Substitutions in a minibinder against a Synergistales protein-tyrosine-phosphatase

The starting design is a 65-residue minibinder that lays its second and third helices against a protein-tyrosine-phosphatase from Synergistales. All structures and binding outcomes here are computed predictions, not measurements.

Target sequence: MPKMLFVCSGNTCRSPMAAALMKKALKERGIEGWTVSSAGLMAVPGIPASENAKKALLEDHGLKIDDHLSRTVDLSMVAEHDYVIAMTLRHAQWLISRFGQHKDKIYFIGELLSDEVKDAVAEYLSAKDPYSLRYMRLYEEKIKPYEVEDPYGSDLEVYKKVAGQIWQYCCKIADLIKNEGHLPPKTL

Starting binder: SNLSLAEQQKRVAEAFANAGPDDEEMPELKKAHLKFKKAAEESGTKKAKEEFALAVRFLNHFFFN

Predicted structure:
Amino acid sequence: MPKMLFVCSGNTCRSPMAAALMKKALKERGIEGWTVSSAGLMAVPGIPASENAKKALLEDHGLKIDDHLSRTVDLSMVAEHDYVIAMTLRHAQWLISRFGQHKDKIYFIGELLSDEVKDAVAEYLSAKDPYSLRYMRLYEEKIKPYEVEDPYGSDLEVYKKVAGQIWQYCCKIADLIKNEGHLPPKTL
Amino acid sequence: SNLSLAEQQKRVAEAFANAGPDDEEMPELKKAHLKFKKAAEESGTKKAKEEFALAVRFLNHFFFN
Repeated sequence: MPKMLFVCSGNTCRSPMAAALMKKALKERGIEGWTVSSAGLMAVPGIPASENAKKALLEDHGLKIDDHLSRTVDLSMVAEHDYVIAMTLRHAQWLISRFGQHKDKIYFIGELLSDEVKDAVAEYLSAKDPYSLRYMRLYEEKIKPYEVEDPYGSDLEVYKKVAGQIWQYCCKIADLIKNEGHLPPKTL
Repeated sequence: SNLSLAEQQKRVAEAFANAGPDDEEMPELKKAHLKFKKAAEESGTKKAKEEFALAVRFLNHFFFN
């Protein structure tokens, strides 16, 4: 049974929304036998999803995440899951740095959406000096547009926009799963 | 975000000032930032100013997203 873990920083906004939206995208396509969960890099354990995340999902997507409680990602969670999907490149880099033995299952979400982004991420992660002009341009032009921005502290309309972006991404990922039976392997 | 370059510079400077001892990347990021800032201030060329603006946008997004 494939297991998918979405990861953001606090596990109260982006990753709980992504987990719920991914479950919906799979269900709409008749895909069964997948588990989808979420965690945070620096989460305070036991915190509910933010009020605006709950509202955005309920109003725009008919989804309730009222039972969500935050949790901090650890080695056992990463080892247990088949796919670990980070909402930003920095989140993916943190996971790879901490859990390097599992790097082949750790994705920045944008890698799943475009071969160009996948290639740009592989190039960026191989960099010896990622803060050079070359790699800053690579990030700004090819990677940043696919990152899920942190809505924390923003109005409901920002949360709805972020949820809509995540929804589009989850639909594309669900289409890959429907057609292939799995996510694409990492190219390193 | 919709922050001006000046506001982004201020946030980046504050992030460097508030960095803790566990921020492993911070010394190299600060060194690179100051290099681009100095080049823009000393040369004043359009290219150096654009490269500094890129570095500021990169850091602002890197720190705050």

Binder L29, F36, E51, L54, A55 and F58 cover a largely hydrophobic patch formed by target Y131, L133, M136 and Y139. The binder's last residue, N65, hydrogen bonds to target R14 and D150.

1. Binder F62, in helix 3, rests against target R90. What is F62Y likely to do to binding? Likely nothing. Tyrosine keeps that contact and hydrogen bonds to target Q93, perhaps merely replacing a bond to water. The starting design stays.

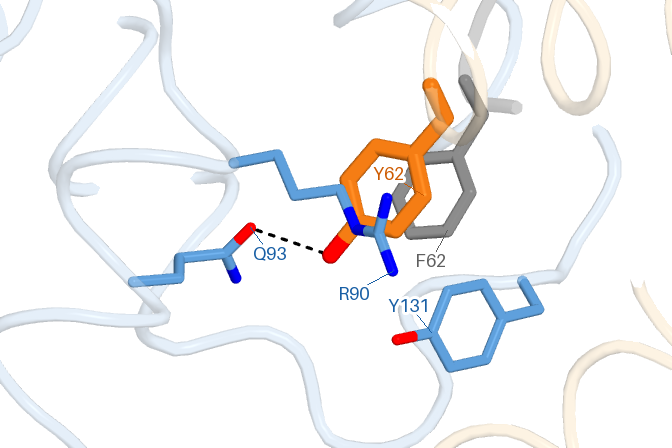
F62Y near target R90, Q93 and Y131, with the old side chain gray, the new one orange and target residues blue. Only one of the repeated predictions is pictured each time, with dashes for its possible hydrogen bonds; some don't hold up in repeat predictions, and the text doesn't count them.

2. Binder L29 touches target Y131, while binder E51, L54 and A55 together cover target L133, M136, R137 and E140. Do L29M, E51W, L54D and A55L push affinity up or down? Down, in the prediction, with no reliable binding pose. Aspartate on a hydrophobic patch is one suspect, but the four effects cannot be separated here.

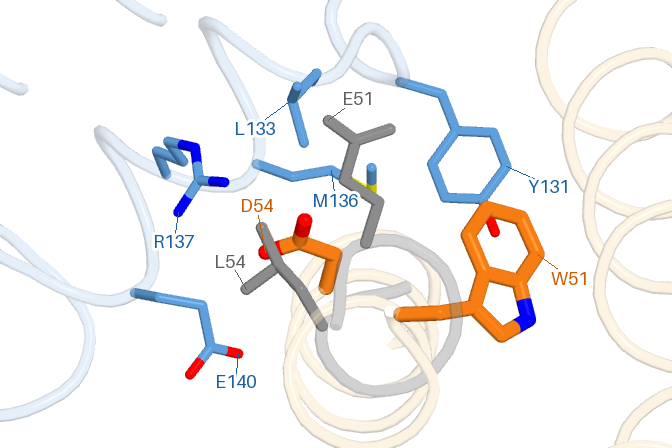
L54D and E51W overlaid on the earlier pose, with target Y131, L133, M136, R137 and E140.

3. Binder L29 meets target Y131 from helix 2. Does L29M alone make the binder bind better? Yes, predicted binding goes up, and this becomes the best design so far. Methionine touches the same tyrosine, and its flexible, sulfur-containing chain may fit the ring better.

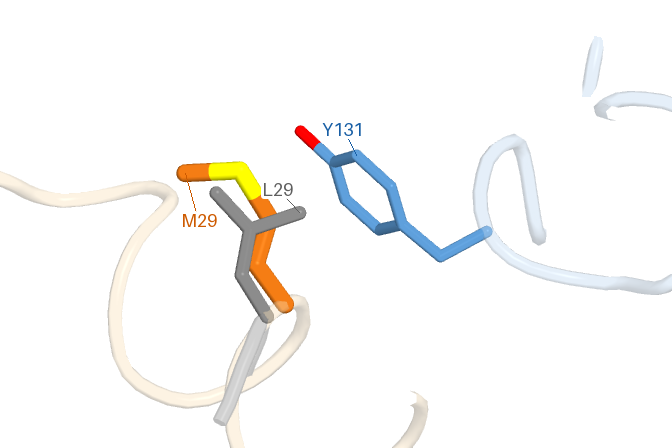
L29M beside target Y131.

4. Binder E51, in helix 3, lies against target L133 and now forms a salt bridge with target R137. How does E51W affect complex formation? It is predicted to be strongly disfavoured, and the binder cannot be placed reliably. Lost charge pairing, added bulk or both may be responsible.

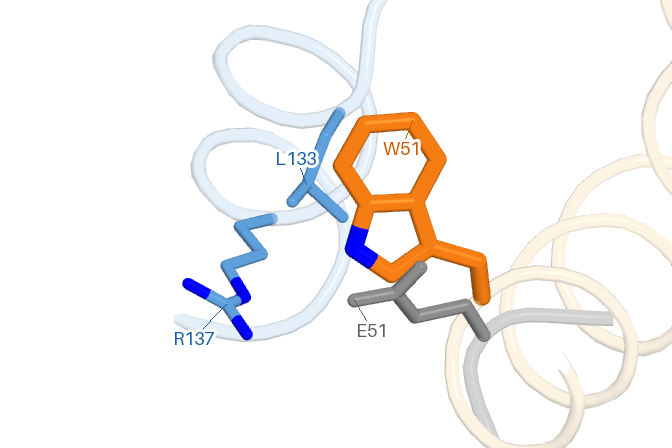
E51W with target L133 and R137.

5. Binder H61, in helix 3, hydrogen bonds to target Y139 and E147 and leans on target Y139 and K144. If H61Y were made, would binding suffer? No, it is predicted to improve, and H61Y is carried forward. Tyrosine keeps the packing but loses both hydrogen bonds, so ring fit may matter more here than those bonds.

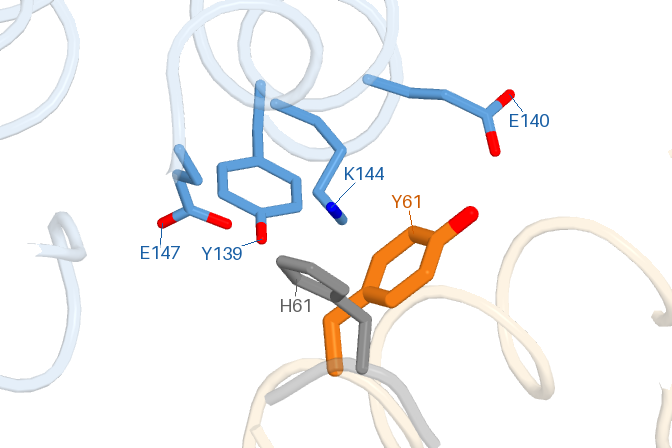
H61Y among target Y139, E140, K144 and E147.

6. Binder G20 sits in a loop with no lasting target contact. Could G20P weaken the interaction? Yes, it is predicted to. Proline makes no lasting contact either, and binder E51 loses its salt bridge to target R137. A stiffer loop might shift the helices, but local contacts offer no explanation.

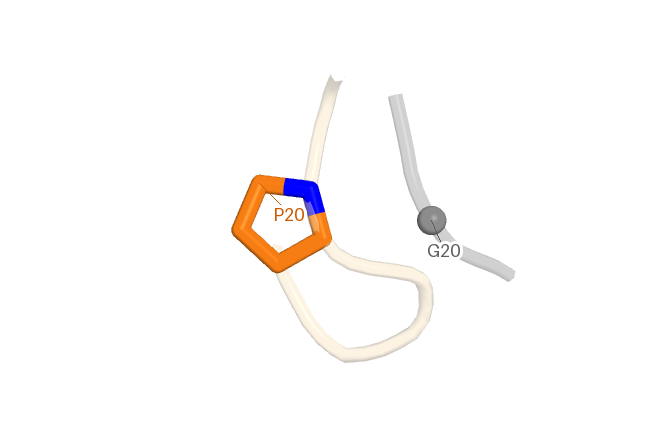
G20P, with no target residue near enough to draw.

7. Binder E28, in helix 2, touches target Y131. What is E28F likely to do to binding? Diminish it, by the prediction. Phenylalanine finds no stable contact, which suggests that a nearby tyrosine is no guarantee of ring stacking.

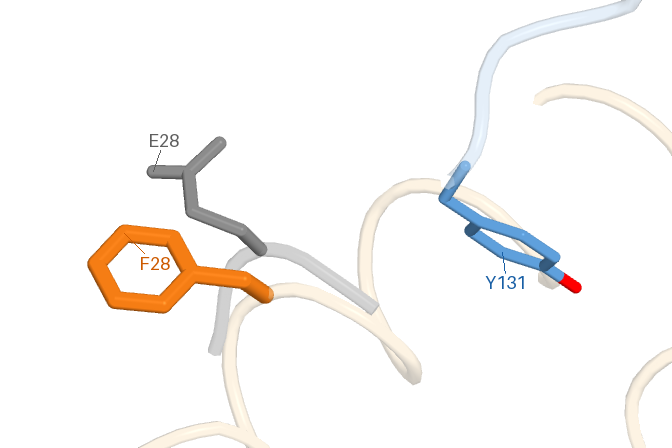
E28F beside target Y131.

8. Binder F58, in helix 3, nestles among target Y124, Y131, M136 and Y139. Does F58M push affinity up or down? Computed affinity goes down. Methionine loses target Y124, although binder F62 gains contact with target Y131. A flat ring probably fills this tyrosine-lined site better than a thin chain.

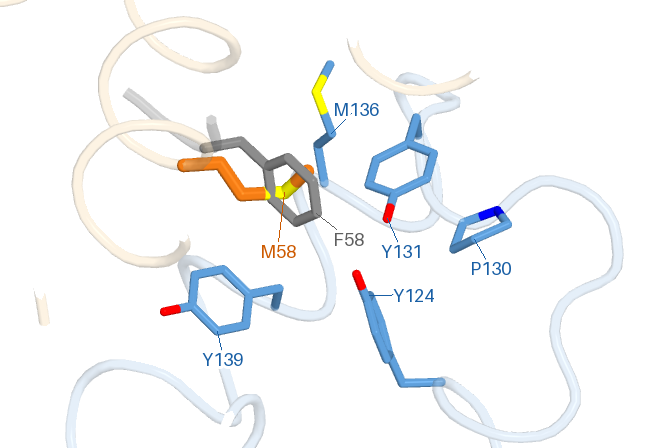
F58M with target Y124, Y131, M136 and Y139.

9. Binder A55, in helix 3, faces target M136. Does A55D make the binder bind better? No, predicted binding is far worse, and no dependable pose emerges. Burying a carboxylate against methionine probably strips away its water without offering a partner.

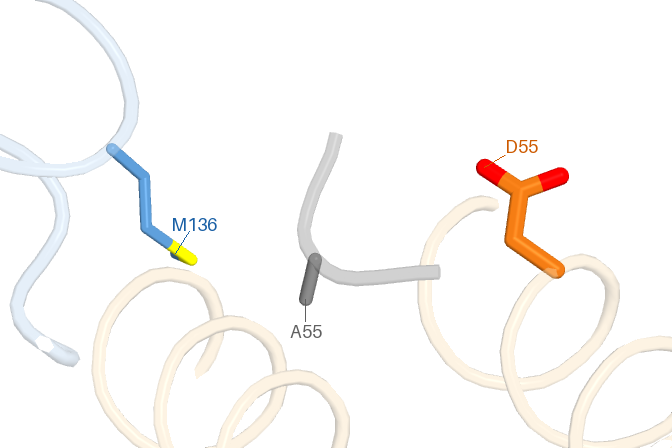
A55D overlaid on the earlier pose, with target M136.

10. Binder loop residues G20 and E24 lack steady contacts, binder L54 touches target M136 and E140, and binder Y61 touches target Y139 and K144. How do G20P, E24L, L54F and Y61H affect complex formation? It is predicted to be favoured, and all four enter the best design so far. F54 spans target L133, M136, R137 and E140, L24 grazes target S97, and H61 regains its hydrogen bonds. Binder D23 pairs with target R90, and binder A32 meets target Y131. Binder E51 and R57 lose their salt bridges, and binder F58 loses target Y124. The broader packing of F54 is a plausible but untested cause. Alone, G20P was unfavourable and histidine trailed tyrosine, so the combination outweighs or alters those effects.

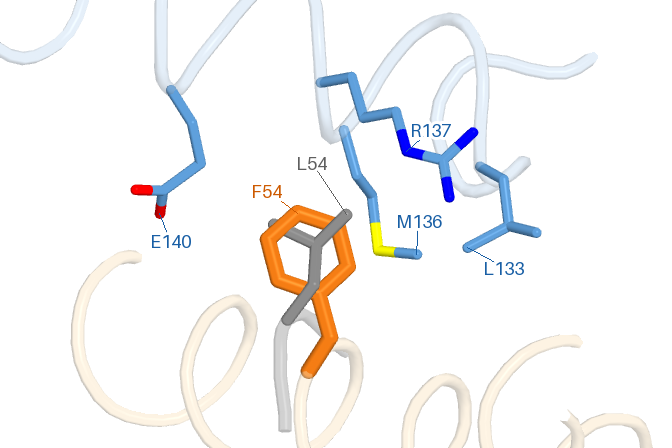
L54F with target L133, M136, R137 and E140.

11. Binder F63, late in helix 3, has no persistent target contact. If F63I were made, would binding suffer? No, predicted binding improves greatly, and F63I is kept. Isoleucine only brushes target R90, too little to explain so large a gain.

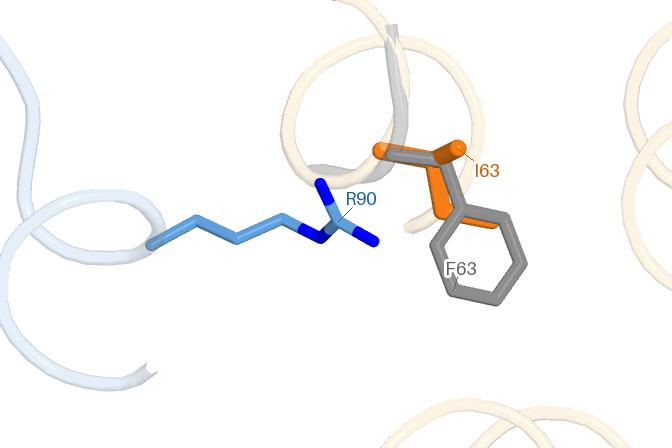
F63I near target R90.

12. Binder F54 covers target L133, M136, R137 and E140. Could F54E weaken the interaction? Yes, it is predicted to weaken severely, leaving no trustworthy pose. Glutamate probably gives up hydrophobic packing and may repel target E140.

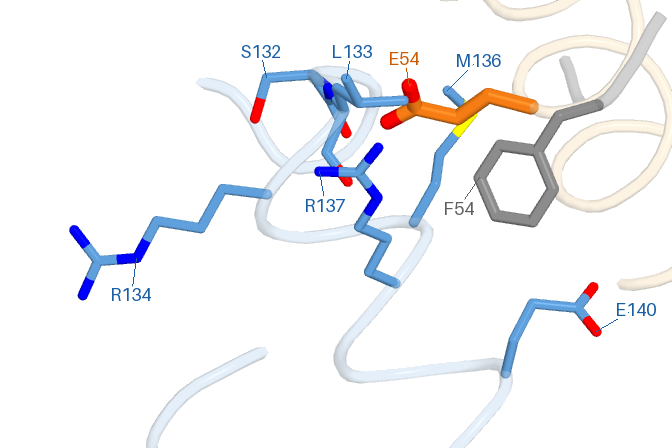
F54E overlaid on the earlier pose, with target L133, M136, R137 and E140.

13. Binder L24 grazes target S97 and R98, binder E25 bonds to both, and binder F54 and F58 cover the hydrophobic patch. What are L24F, E25P, F54M and F58I likely to do to binding? They are predicted to diminish it sharply. F24 rests on target S97, and P25 trades its polar bonds for contact with target Y131. M54 loses target M136 and E140, while I58 exchanges target Y131 for E140. Binder R57 gains a salt bridge to target E140, and binder L59 reaches target M136. Losing two rings and the polar bonds could all contribute.

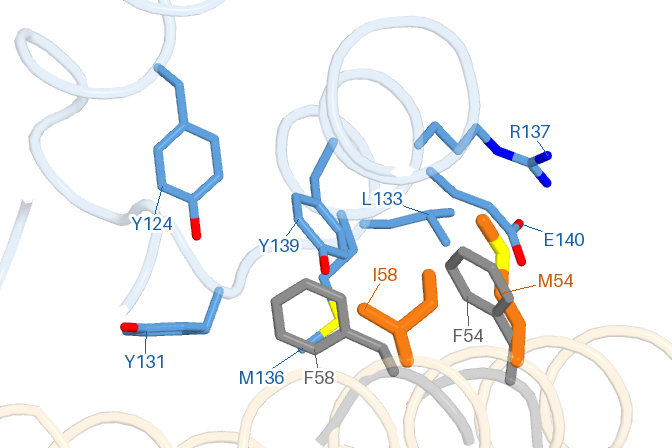
F54M and F58I with target Y131, L133, M136, R137, Y139 and E140.

14. Binder D23, in the loop, forms a salt bridge with target R90. Does D23K push affinity up or down? Modelled affinity falls. Lysine holds no steady contact, presumably because its positive charge cannot pair with arginine.

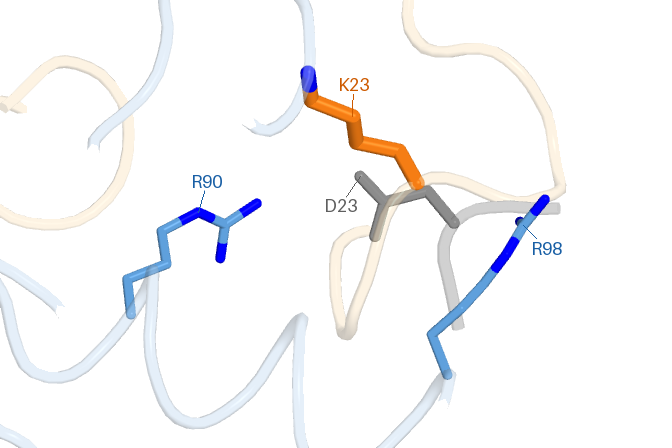
D23K near target R90 and R98.

15. Binder H61 again contacts target Y139, K144 and E147. Does H61W make the binder bind better? No, it is predicted to bind worse. Tryptophan keeps those neighbours and adds target E149, but loses the hydrogen bond to target Y139. Tyrosine lost that bond too and fared well, so the larger ring's fit is the likelier problem.

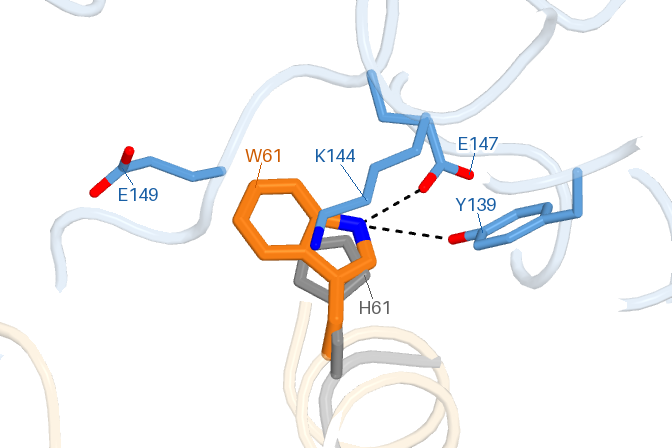
H61W among target Y139, K144, E147 and E149.

16. The backbone of binder D22 hydrogen bonds to target R98, and binder M29, E51 and F58 lie on the hydrophobic patch. How do D22N, M29F, E51W and F58Y affect complex formation? It is predicted to be strongly disfavoured, with no settled pose. E51W did similar damage alone and may suffice, so the other three cannot be judged.

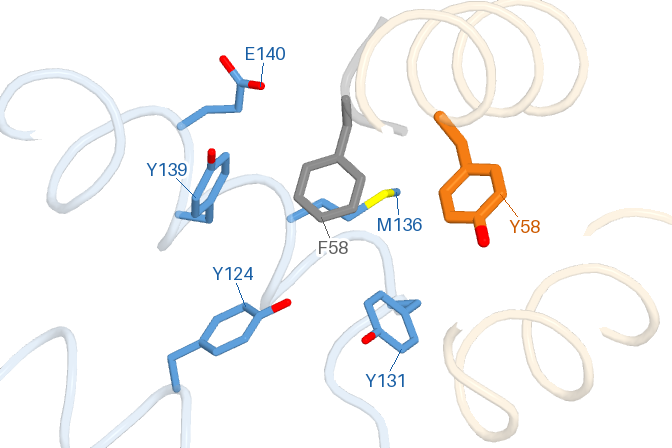
F58Y overlaid on the earlier pose, with target Y124, Y131, M136, Y139 and E140.

17. Binder A55 still touches target M136. If A55M were made, would binding suffer? No, it is predicted to hold steady, and alanine stays. Methionine keeps the same contact, suggesting that the trouble with aspartate here is charge rather than size.

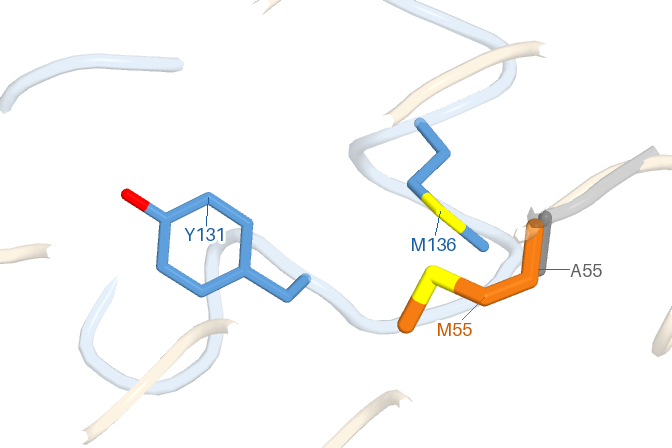
A55M with target Y131 and M136.

18. Binder D22 bonds to target R98, and binder E51 touches target L133. Binder F62 contacts target R90, Y131 and Y139, and binder F64 skims target D150. Could D22T, E51D, F62H and F64H weaken the interaction? Yes, the predicted loss is large. T22 loses its bond and H62 loses target Y131, while D51 and H64 keep their neighbours. Binder E25 pairs with target R90 and binder L59 meets target Y131, but binder K47 approaches the like-charged target R137. Lost contacts and repulsion may both matter, though no single substitution can be blamed.

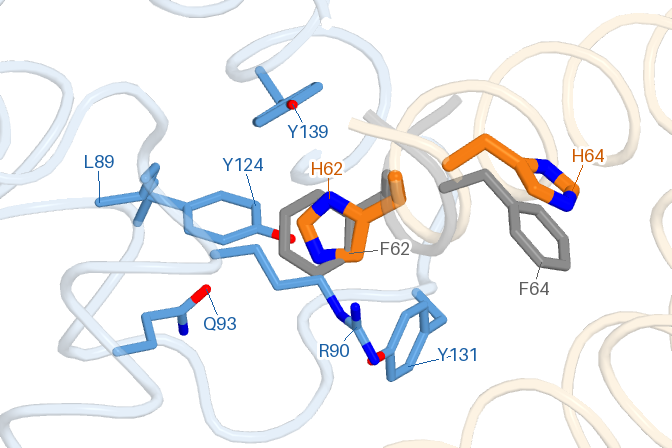
F62H and F64H with target L89, R90, Q93, Y124, Y131 and Y139.

The best design overall comes from trial 11. It carries G20P, E24L, L29M, L54F and F63I, and is predicted to bind far better than the start, with a confidently modelled interface.

Final binder: SNLSLAEQQKRVAEAFANAPPDDLEMPEMKKAHLKFKKAAEESGTKKAKEEFAFAVRFLNHFIFN

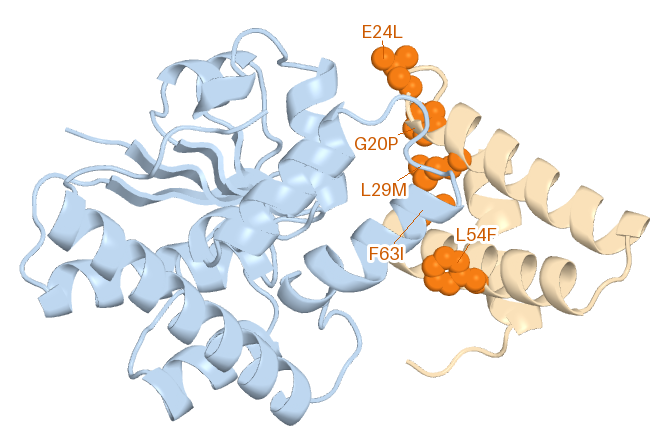
The final complex, with the target pale blue, the binder pale orange and side chains that differ from the start as orange spheres.

The predictions favour hydrophobic cover for target Y131, L133, M136 and Y139: phenylalanine at binder positions 54 and 58, methionine at 29, and alanine or methionine at 55. Binder F36 also lies on this patch but is untested. Position 62 accepts phenylalanine or tyrosine. Position 61 suits histidine or tyrosine, with tyrosine ahead in the direct comparison. Isoleucine is strongly preferred to phenylalanine at 63, for reasons the contacts do not reveal.

Around that core, the predictions favour keeping acidic binder residues: D23 for target R90, E28 beside target Y131, E51 near target L133 and R137, and, less certainly, D22 and E25 for target R98. They disfavour negative charge at binder positions 54 and 55, lysine at 23, phenylalanine at 28, tryptophan at 51 or 61, and loss of the ring at 58.